# Tuning an antibody Fv against a YheU family protein

An aspartate at the start of a helix stands out at this site, offering a negative charge next to a second aspartate and a stretch of exposed loop backbone. It belongs to the target, a YheU family protein from unclassified Planctomycetota. The structures and binding effects described here all come from computer prediction, not from bench measurements.

Target sequence: MVRPSEEPPSGVHIPLDQLSDDALHAIVEEFVTRDGTEHTEGDRKVAQVLELLERGKAEVWFDEKTRTCNILKVE

Starting Fv: VH: EVQLQESGPGLVKPSQSLSLTCTVTGYSSASIYTLNWLRQLPGNKLEWMGYINYSGKIVYNPSLKRRISITRDTSKNQFFLQLNSVTTEDTATYYCARSELRYLPYMVYWGQGTSVTVSS VL: DIQMTQTTSSLSASLGDRVTISCRASQDVLRFLNWYQQKPDGTVKLLIYYTSKLASGVPSRFSGSGSGTDYSLTISNLDQDDIATYFCQQFFIDPKTFGGGTKLEIK

Structure prediction before any mutation:
């Protein structure tokens, strides 16, 4: 997973206003799943990540090599 | 398991409004979801009409803006479609659908569909 | 609006065959693409979400792949129960849009 703050991301930044709500939620759910979150905490983690995105503390990036979307912190 | 069922009149006259109800039954623990209306026009043409989500946010297909209204009654587990000023081009099978995010797996539930004919 | 195209409108195959159904988007949809199955009675269910992820309860003989503008659904070991129309649907940008469908028949 690429970290955002000190190195150029290896992918393409996707502005949040271009994504449908369905796409945004799919990205966040997949991110939480890859992070190994337990079932009982999944919804809470999804809500936390969505809040970070809304506040500008995280961004969505498309990784052209893996052809997946990643969520990277903004420092 | 979540189930959806469309209901409403099957025949509507041109220039009137089409009103449909979707009743959602069954249990789901998902707290993040959208409640969608879709229709299938002649020639297998599926068209997404819009949704209302868990927070009350509404998004419409621009092709139907100014004619469409989606509302919900959470106390009855129902959501509604109103399409104003219908013409024969609005003849279709109408579906409601619930799109859920769960931790895993991702789920989309469709109603059985209801046929609506717009005719004099 | 993103136009989704399924150039094959109907497909005939034999039991046990492997078939591939294609879907093309008018622009990159970044893998935000679903596949739905519509049975002859009109009932619809999700088969594949986000290009390649199998929906709950869907047999593993269904698979999806693709990227950019080109996507496909593969059905292996065709079964009588697979008689249906298959639709792709992008959800990258609203309005969500569907392909025209590919009707699968078993000879």
């Amino acid at each position: 997973m690429v970290r955002p703050s000190e190195e150029p991301p290896s992918g393409v930044h996707i502005p949040l206003d271009q994504l449908s709500d369905d796409a945004l939620h799919a990205i966040v759910e997949e991110f939480v799943t890859r992070d190994g979150t337990e079932h009982t905490e999944g919804d809470r983690k999804v809500a936390q990540v969505l809040e970070l995105l809304e506040r500008g503390k995280a961004e969505v990036w498309f990784d052209e090599k893996t052809r997946t979307c990643n969520i990277l912190k903004v420092e | 398991e979540v189930q959806l069922q469309e209901s409403g009149p099957g025949l509507v006259k041109p220039s009137q409004s089409l009103s449909l109800t979707c009743t959602v039954t069954g249990y789901s623990s998902a707290s993040i979801y959208t409640l969608n209306w879709l229709r299938q026009l002649p020639g297998n043409k599926l068209e997404w009409m819009g949704y209302i989500n868990y927070s009350g946010k509404i998004v419409y297909n621009p092709s139907l803006k100014r004619r469409i209204s989606i509302t919900r009654d959470t106390s009855k587990n129902q959501f509604f479609l109103q399409l104003n000023s219908v013409t024969t081009e609005d003849t279709a099978t109408y579906y409601c659908a619930r799109s859920e995010l769960r931790y895993l797996p991702y789920m989309v539930y469709w109603g059985q569909g209801t046929s609506v004919t717009v005719s004099s | 609006d993103i136009q989704m195209t399924q150039t094959t409108s109907s497909l005939s195959a034999s039991l046990g065959d492997r078939v591939t159904i294609s879907c093309r988007a008018s622009q990159d949809v970044l893998r935000f693409l679903n596949w739905y199955q519509q049975k002859p009675d009109g009932t619809v269910k999700l088969l594949i979400y986000y290009t390649s992820k199998l929906a709950s309860g869907v047999p593993s003989r269904f698979s999806g792949s693709g990227s950019g503008t080109d996507y496909s659904l593969t059905i292996s070991n065709l079964d009588q129960d697979d008689i249906a129309t298959y639709f792709c649907q992008q959800f990258f940008i609203d309005p969500k849009t569907f392909g025209g469908g590919t009707k699968l028949e078993i000879k």

Binder residues carry HC (heavy chain) or LC (light chain), and residues without a prefix are the target's. Numbering runs sequentially along each chain. Each variant is built on, and compared with, the template, meaning the best design so far.

## Around Asp21, Asp22 and Glu30

Variant 1 combines HC T34Y and LC K53V. HC Thr34, in CDR-H1, only grazes Asp22, while LC Lys53, in CDR-L2, forms a salt bridge with Glu30. Should the binder carry both, its predicted affinity holds about steady, so the template stays. The tyrosine hydrogen-bonds to Asp21 and lies against both aspartates, but the salt bridge goes, as does the contact of LC Tyr50 with Glu30. Gain and loss may cancel, or both may be minor.

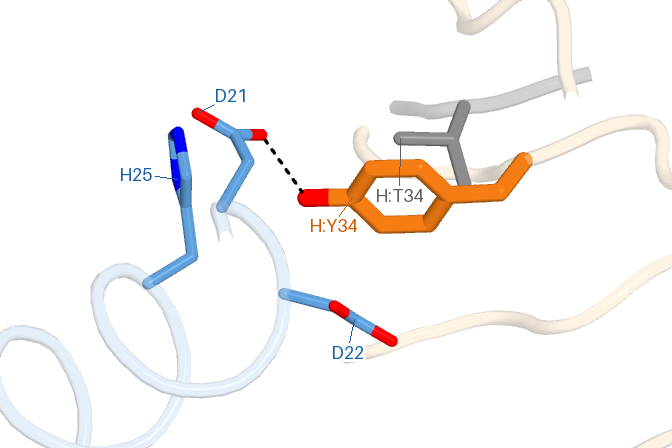
HC T34Y near Asp21, Asp22 and His25, with the old side chain gray, the new one orange and target residues blue. Only one of the repeated predictions is pictured each time, with dashes for its possible hydrogen bonds; only those that persist from model to model count as bonds in the text.

Variant 2 pairs HC Y51F with LC F92Y. HC Tyr51, in CDR-H2, hydrogen-bonds to Asp21 and rests against it. LC Phe92, in CDR-L3, touches Leu19 and makes a backbone-to-backbone hydrogen bond with Ser20. After these mutations, modelled affinity is on a par with the template, which is retained. HC Phe51 keeps the packing without the hydrogen bond, and LC Tyr92 keeps both contacts. Preserving the rings seems sufficient here.

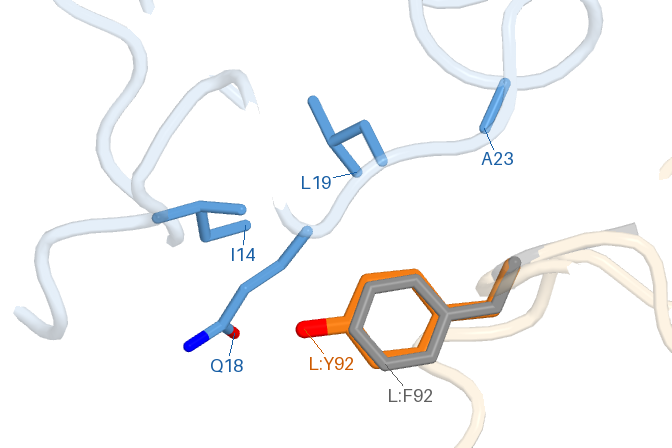
LC F92Y with Ile14, Gln18, Leu19 and Ala23.

Variant 3 is LC K53N alone, replacing the lysine paired with Glu30. It leaves the predicted hold on the target much as it was, and is not kept. The asparagine finds no steady partner and LC Tyr50 loses Glu30, while HC Asn53 gains a hydrogen bond to Asp21. With variant 1, this suggests the salt bridge is dispensable.

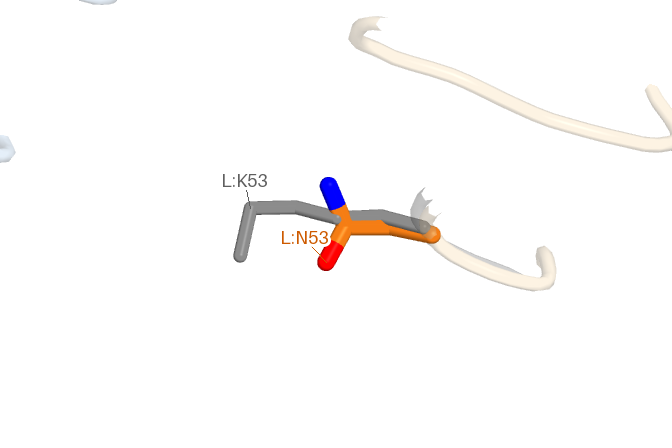
LC K53N, with the old binder overlaid on the new pose and no target residue near enough to draw.

## The light-chain aromatics

Variant 4, LC F92L, replaces the ring beside Leu19 with a smaller hydrophobic group. The binder is expected to bind about as before, and the template stands. Leucine keeps both the Leu19 contact and the Ser20 backbone bond, so it apparently covers what the ring does in this template.

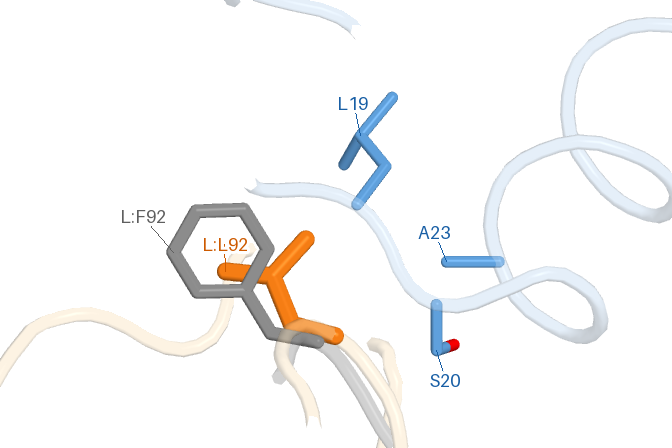
LC F92L with Leu19, Ser20 and Ala23.

Variant 5 combines HC Y54K, at a CDR-H2 tyrosine with no steady target contact, and LC F92I, again at the Leu19 contact. Should the binder carry these, its predicted affinity falls, so both are dropped. The complex cannot be placed with confidence, which leaves no contacts to explain the loss or apportion it.

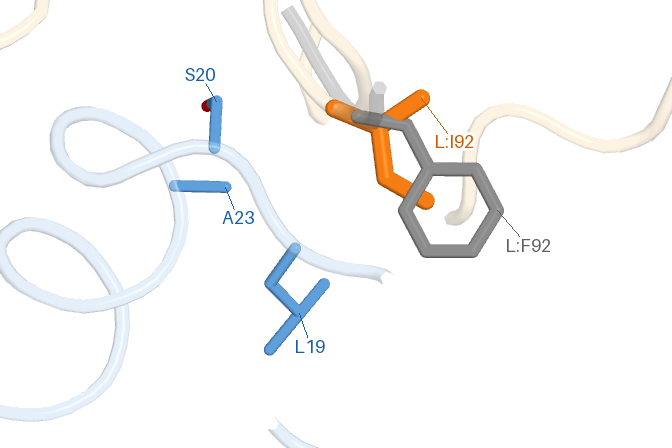
LC F92I with Leu19, Ser20 and Ala23.

Variant 6 brings LC L30F and LC F92S. LC Leu30, in CDR-L1, rests on Phe62 in a target strand, and LC Phe92 on Leu19. After this pair, the binder shows a large loss in computed affinity, and the template stays. Again the pose is unreliable. Serine would strip away hydrophobic surface and phenylalanine might crowd Phe62, but both explanations are guesses.

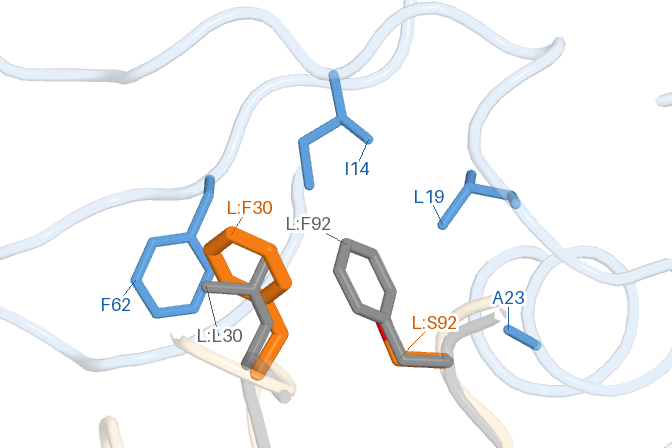
LC F92S and LC L30F with Ile14, Leu19, Ala23 and Phe62.

Variant 7 joins LC Y50N and LC F91Y. LC Tyr50 lies against Glu30, while LC Phe91 hydrogen-bonds through its backbone to Ser20 and covers Asp22, Ala23 and Ala26. Together they leave the predicted hold tighter, and this becomes the template. LC Asn50 has no steady contact, LC Tyr91 keeps all but Ala26, and HC Asn53 bonds to Asp21. That bond also appears in variant 3 without a gain, so the contacts do not readily explain this one.

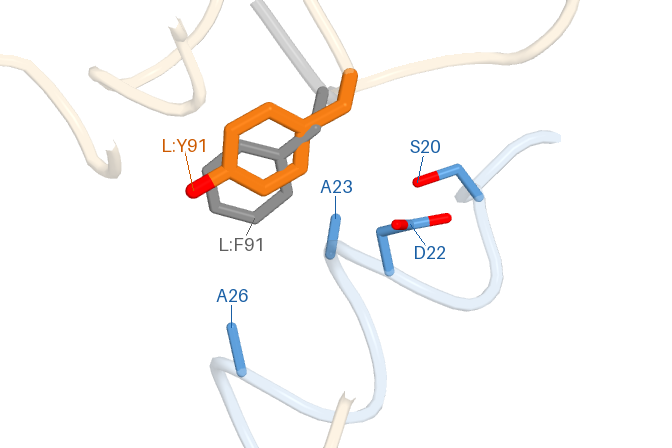
LC F91Y with Ser20, Asp22, Ala23 and Ala26.

## CDR-H3 and the target helices

Variant 8 is HC Y103K. The tyrosine touches Glu29 and His39, and its backbone hydrogen-bonds to Glu29. The binder is predicted to bind much as before, so the template is unchanged. Lysine makes no steady contact despite the acidic surroundings, while LC Asp94 gains a backbone bond with Gln18. The ring's contacts may be worth little.

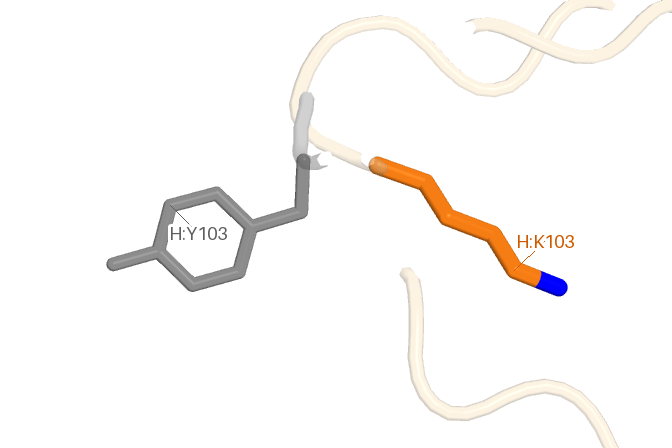
HC Y103K, with the old binder superposed on the new pose and no target residue close enough to show.

Variant 9, HC R102L, changes an arginine that just brushes Glu29 and Asp43. Should the binder carry it, predicted affinity rises, and it joins the template. Leucine itself only skims Glu29, so direct contacts explain little. Perhaps the arginine pays to shed water without forming a good salt bridge, a cost that leucine avoids.

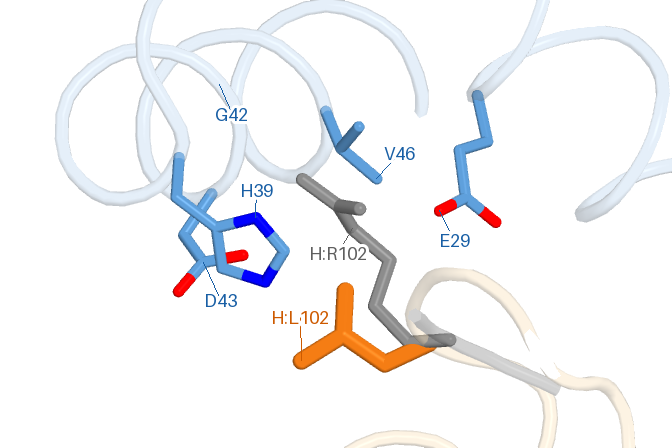
HC R102L with Glu29, His39, Gly42, Asp43 and Val46.

Variant 10 combines HC L102Y and LC F92Q. HC Leu102 skims Glu29, and LC Phe92 now touches Ile14 as well as Leu19. After both mutations, modelled affinity drops far below that of the template, which stays. The tyrosine hydrogen-bonds to Asp43 and the His39 backbone. The glutamine bonds to the Gln18 backbone and keeps Ser20, but loses both hydrophobic contacts. HC Asn53 and HC Tyr106 also lose their bonds to Asp21 and Asp22. The new polar contacts seem a poor trade, though either mutation could be responsible.

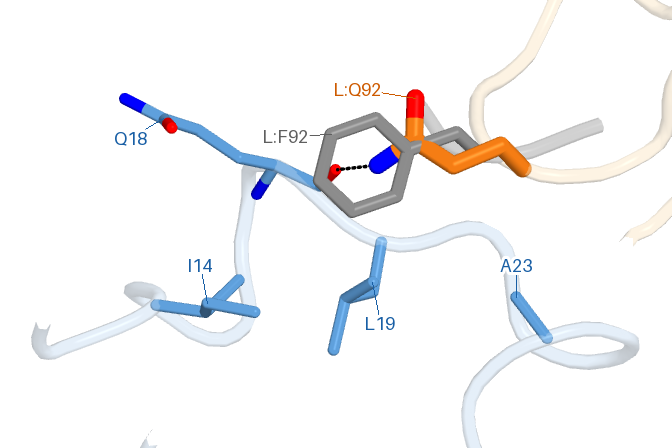
LC F92Q with Ile14, Gln18, Leu19 and Ala23.

Variant 11 pairs HC L101Q with the reversion LC Y91F. HC Leu101 lies across Asp21, Asp22 and His25, while LC Tyr91 contacts Ser20, Asp22 and Ala23. The pair leaves the predicted hold far looser and is discarded. LC Phe91 retains those contacts, but the glutamine has no steady partner. HC Ile32 loses His25, and HC Asn53 and HC Tyr106 lose their aspartate bonds. This points toward the leucine as a support for the helix, although the reversion may contribute.

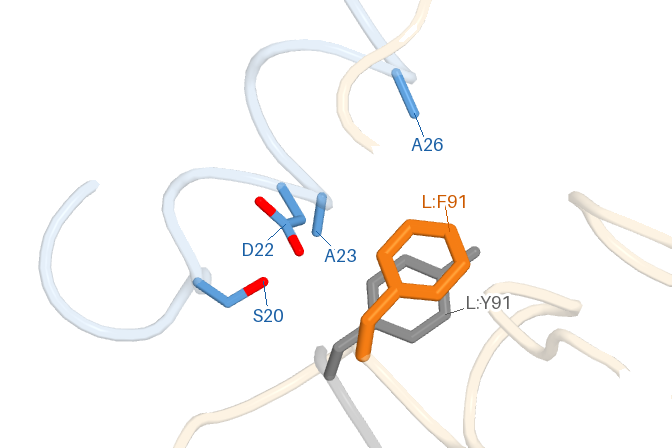
LC Y91F with Ser20, Asp22, Ala23 and Ala26.

## The hydrophobic patch and neighboring Asp22

Variant 12 repeats LC F92L, this time with the ring touching both Ile14 and Leu19. The binder is expected to bind more loosely, so phenylalanine stays. Leucine preserves only the Ser20 backbone bond. The contrast with variant 4 suggests that a ring matters more once it can reach both side chains, so a tolerated mutation needs rechecking when the template changes.

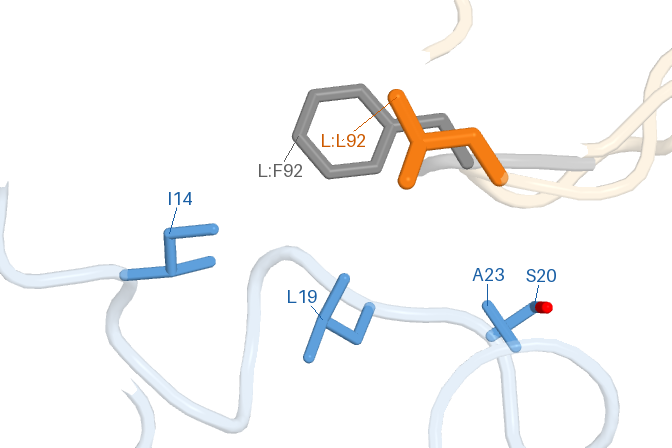
LC F92L with Ile14, Leu19, Ser20 and Ala23.

Variant 13 is HC Y106K, at a CDR-H3 tyrosine that both hydrogen-bonds to Asp22 and rests on it. Should the binder carry this mutation, its computed affinity falls, and the template is retained. Lysine forms no steady contact, and HC Asn53 loses Asp21, although HC Leu101 and HC Leu104 gain contacts further along the helix. A rigid ring probably presents a donor to Asp22 better than a flexible charged chain does.

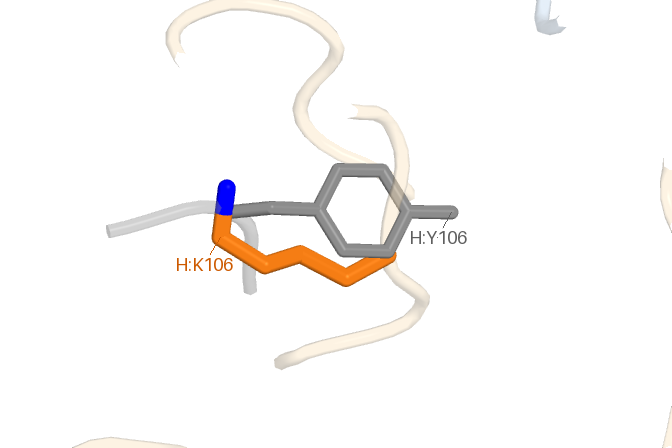
HC Y106K, with the old binder laid over the new pose and no target residue within drawing range.

Variant 14, LC L30V, shortens the side chain on Phe62. After it, the binder shows a loss in predicted affinity, so leucine stays. Valine still touches Phe62, and the contacts alone do not explain the drop. One carbon fewer may mean a less snug fit.

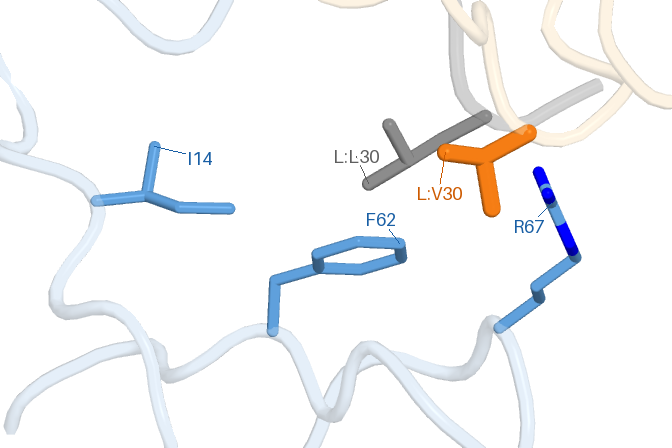
LC L30V with Ile14, Phe62 and Arg67.

## His25 and the Gln18 to Ser20 segment

Variant 15 combines HC I32Y and LC D94N. HC Ile32, in CDR-H1, touches His25. LC Asp94, in CDR-L3, rests on Ser20 and shares a backbone bond with Gln18. The pair leaves the modelled hold tighter and enters the template. The tyrosine spans His25 and Leu50, and the asparagine adds a hydrogen bond to the Leu19 backbone. HC Tyr54 now engages His25, and HC Tyr51 gains a bond to the Asp21 backbone. Greater reach and an amide donor replacing a negative charge could both help, but neither is tested alone.

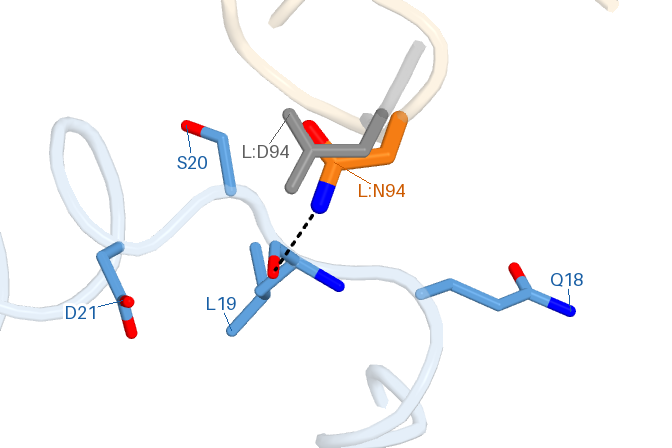
LC D94N with Gln18, Leu19, Ser20 and Asp21.

Variant 16 brings HC Y103D and LC I93L. HC Tyr103 now touches His39, Asp43 and Val46 while keeping its backbone bond to Glu29, and LC Ile93 touches Gln18. The binder is predicted to bind about as before, and neither mutation is kept. The aspartate has no steady contact. The leucine adds Leu19, while LC Asn94 loses its bond there. As in variant 8, the HC Tyr103 ring looks replaceable.

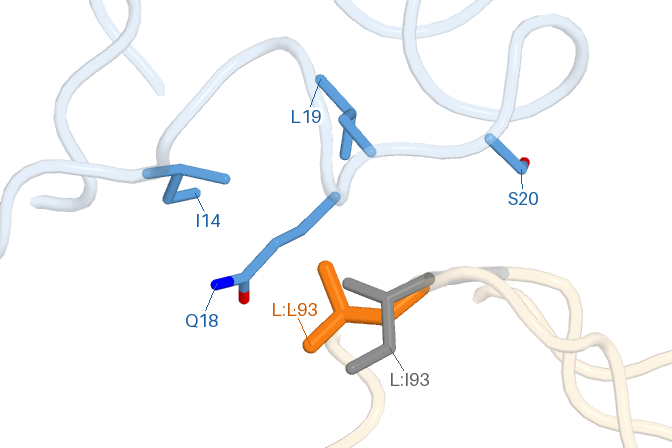
LC I93L with Ile14, Gln18, Leu19 and Ser20.

Variant 17 pairs HC T34V with LC L30I. HC Thr34 now hydrogen-bonds to Asp22, and LC Leu30 still meets Phe62. Should the binder carry both, its expected affinity holds roughly steady, and the template stands. Valine only brushes the two aspartates, so the lost bond seems minor. Isoleucine keeps Phe62, which fits a preference for leucine-sized side chains there.

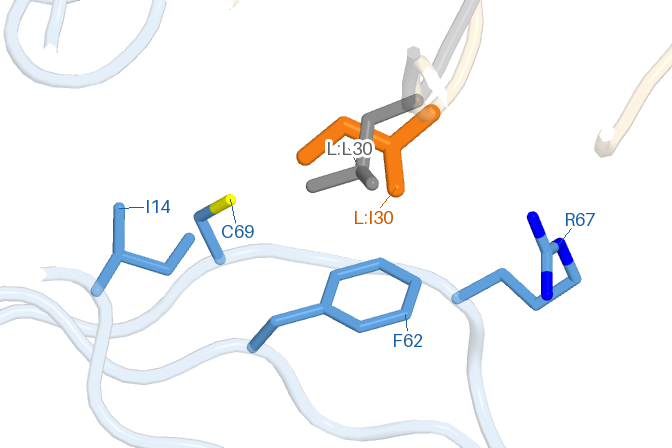
LC L30I with Ile14, Phe62, Arg67 and Cys69.

Variant 18 combines HC Y51M and LC F92V. HC Tyr51 packs against Asp21 and hydrogen-bonds to its side chain and backbone, while LC Phe92 covers Ile14 and Leu19. After these mutations, predicted affinity is below the template's, so both are dropped. Methionine keeps only the packing, and valine only the Ser20 backbone bond. Either loss could matter, though variant 12 already implicates the LC Phe92 ring.

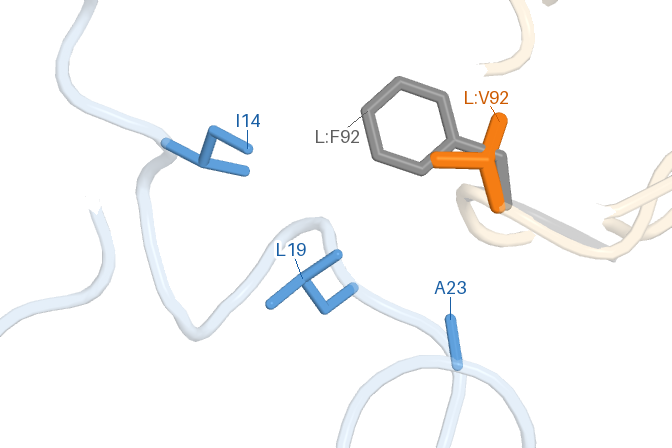
LC F92V with Ile14, Leu19 and Ala23.

## What this target asks of a binder

The best design is variant 15, carrying HC I32Y and R102L with LC Y50N, F91Y and D94N. It is predicted to bind far better than the starting Fv, with a confidently modelled interface.

Final Fv: VH: EVQLQESGPGLVKPSQSLSLTCTVTGYSSASYYTLNWLRQLPGNKLEWMGYINYSGKIVYNPSLKRRISITRDTSKNQFFLQLNSVTTEDTATYYCARSELLYLPYMVYWGQGTSVTVSS VL: DIQMTQTTSSLSASLGDRVTISCRASQDVLRFLNWYQQKPDGTVKLLIYNTSKLASGVPSRFSGSGSGTDYSLTISNLDQDDIATYFCQQYFINPKTFGGGTKLEIK

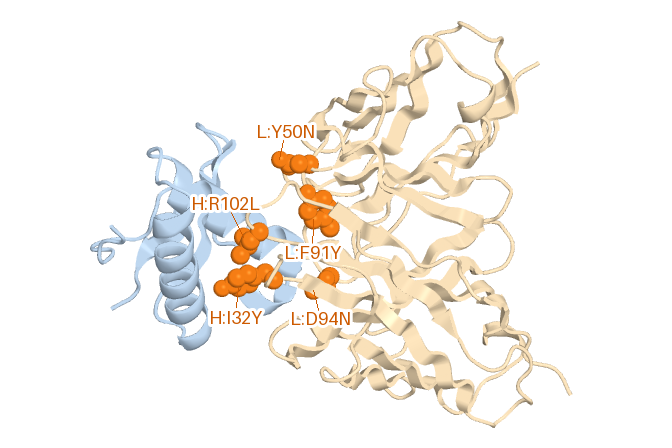
The whole final complex, with the target pale blue, the binder pale orange and side chains that differ from the start as orange spheres.

The predictions favor surrounding Asp21 and Asp22 with hydrogen-bond donors and close packing. HC Tyr51, Asn53 and Lys57 serve Asp21, while HC Tyr106 and LC Lys96 are among the partners of Asp22. HC Leu101 lies across both. Of these, only HC Tyr106 is tested alone.

On the hydrophobic patch, they favor an aromatic ring at LC 92 over Ile14 and Leu19, and leucine or isoleucine at LC 30 against Phe62. Leucine is preferred to arginine at HC 102. HC Tyr32 over His25 and Leu50, LC Asn94 along the target backbone, and LC Asn50 and Tyr91 are supported only as parts of paired mutations. HC 34, HC 103 and LC 53 appear tolerant.

The predictions argue against shrinking LC 30 or LC 92 and, less directly, against polar side chains at LC 92 or HC 101. They also give no reason to add lysine simply because the target is acidic, as it finds no steady partner at either HC 103 or HC 106.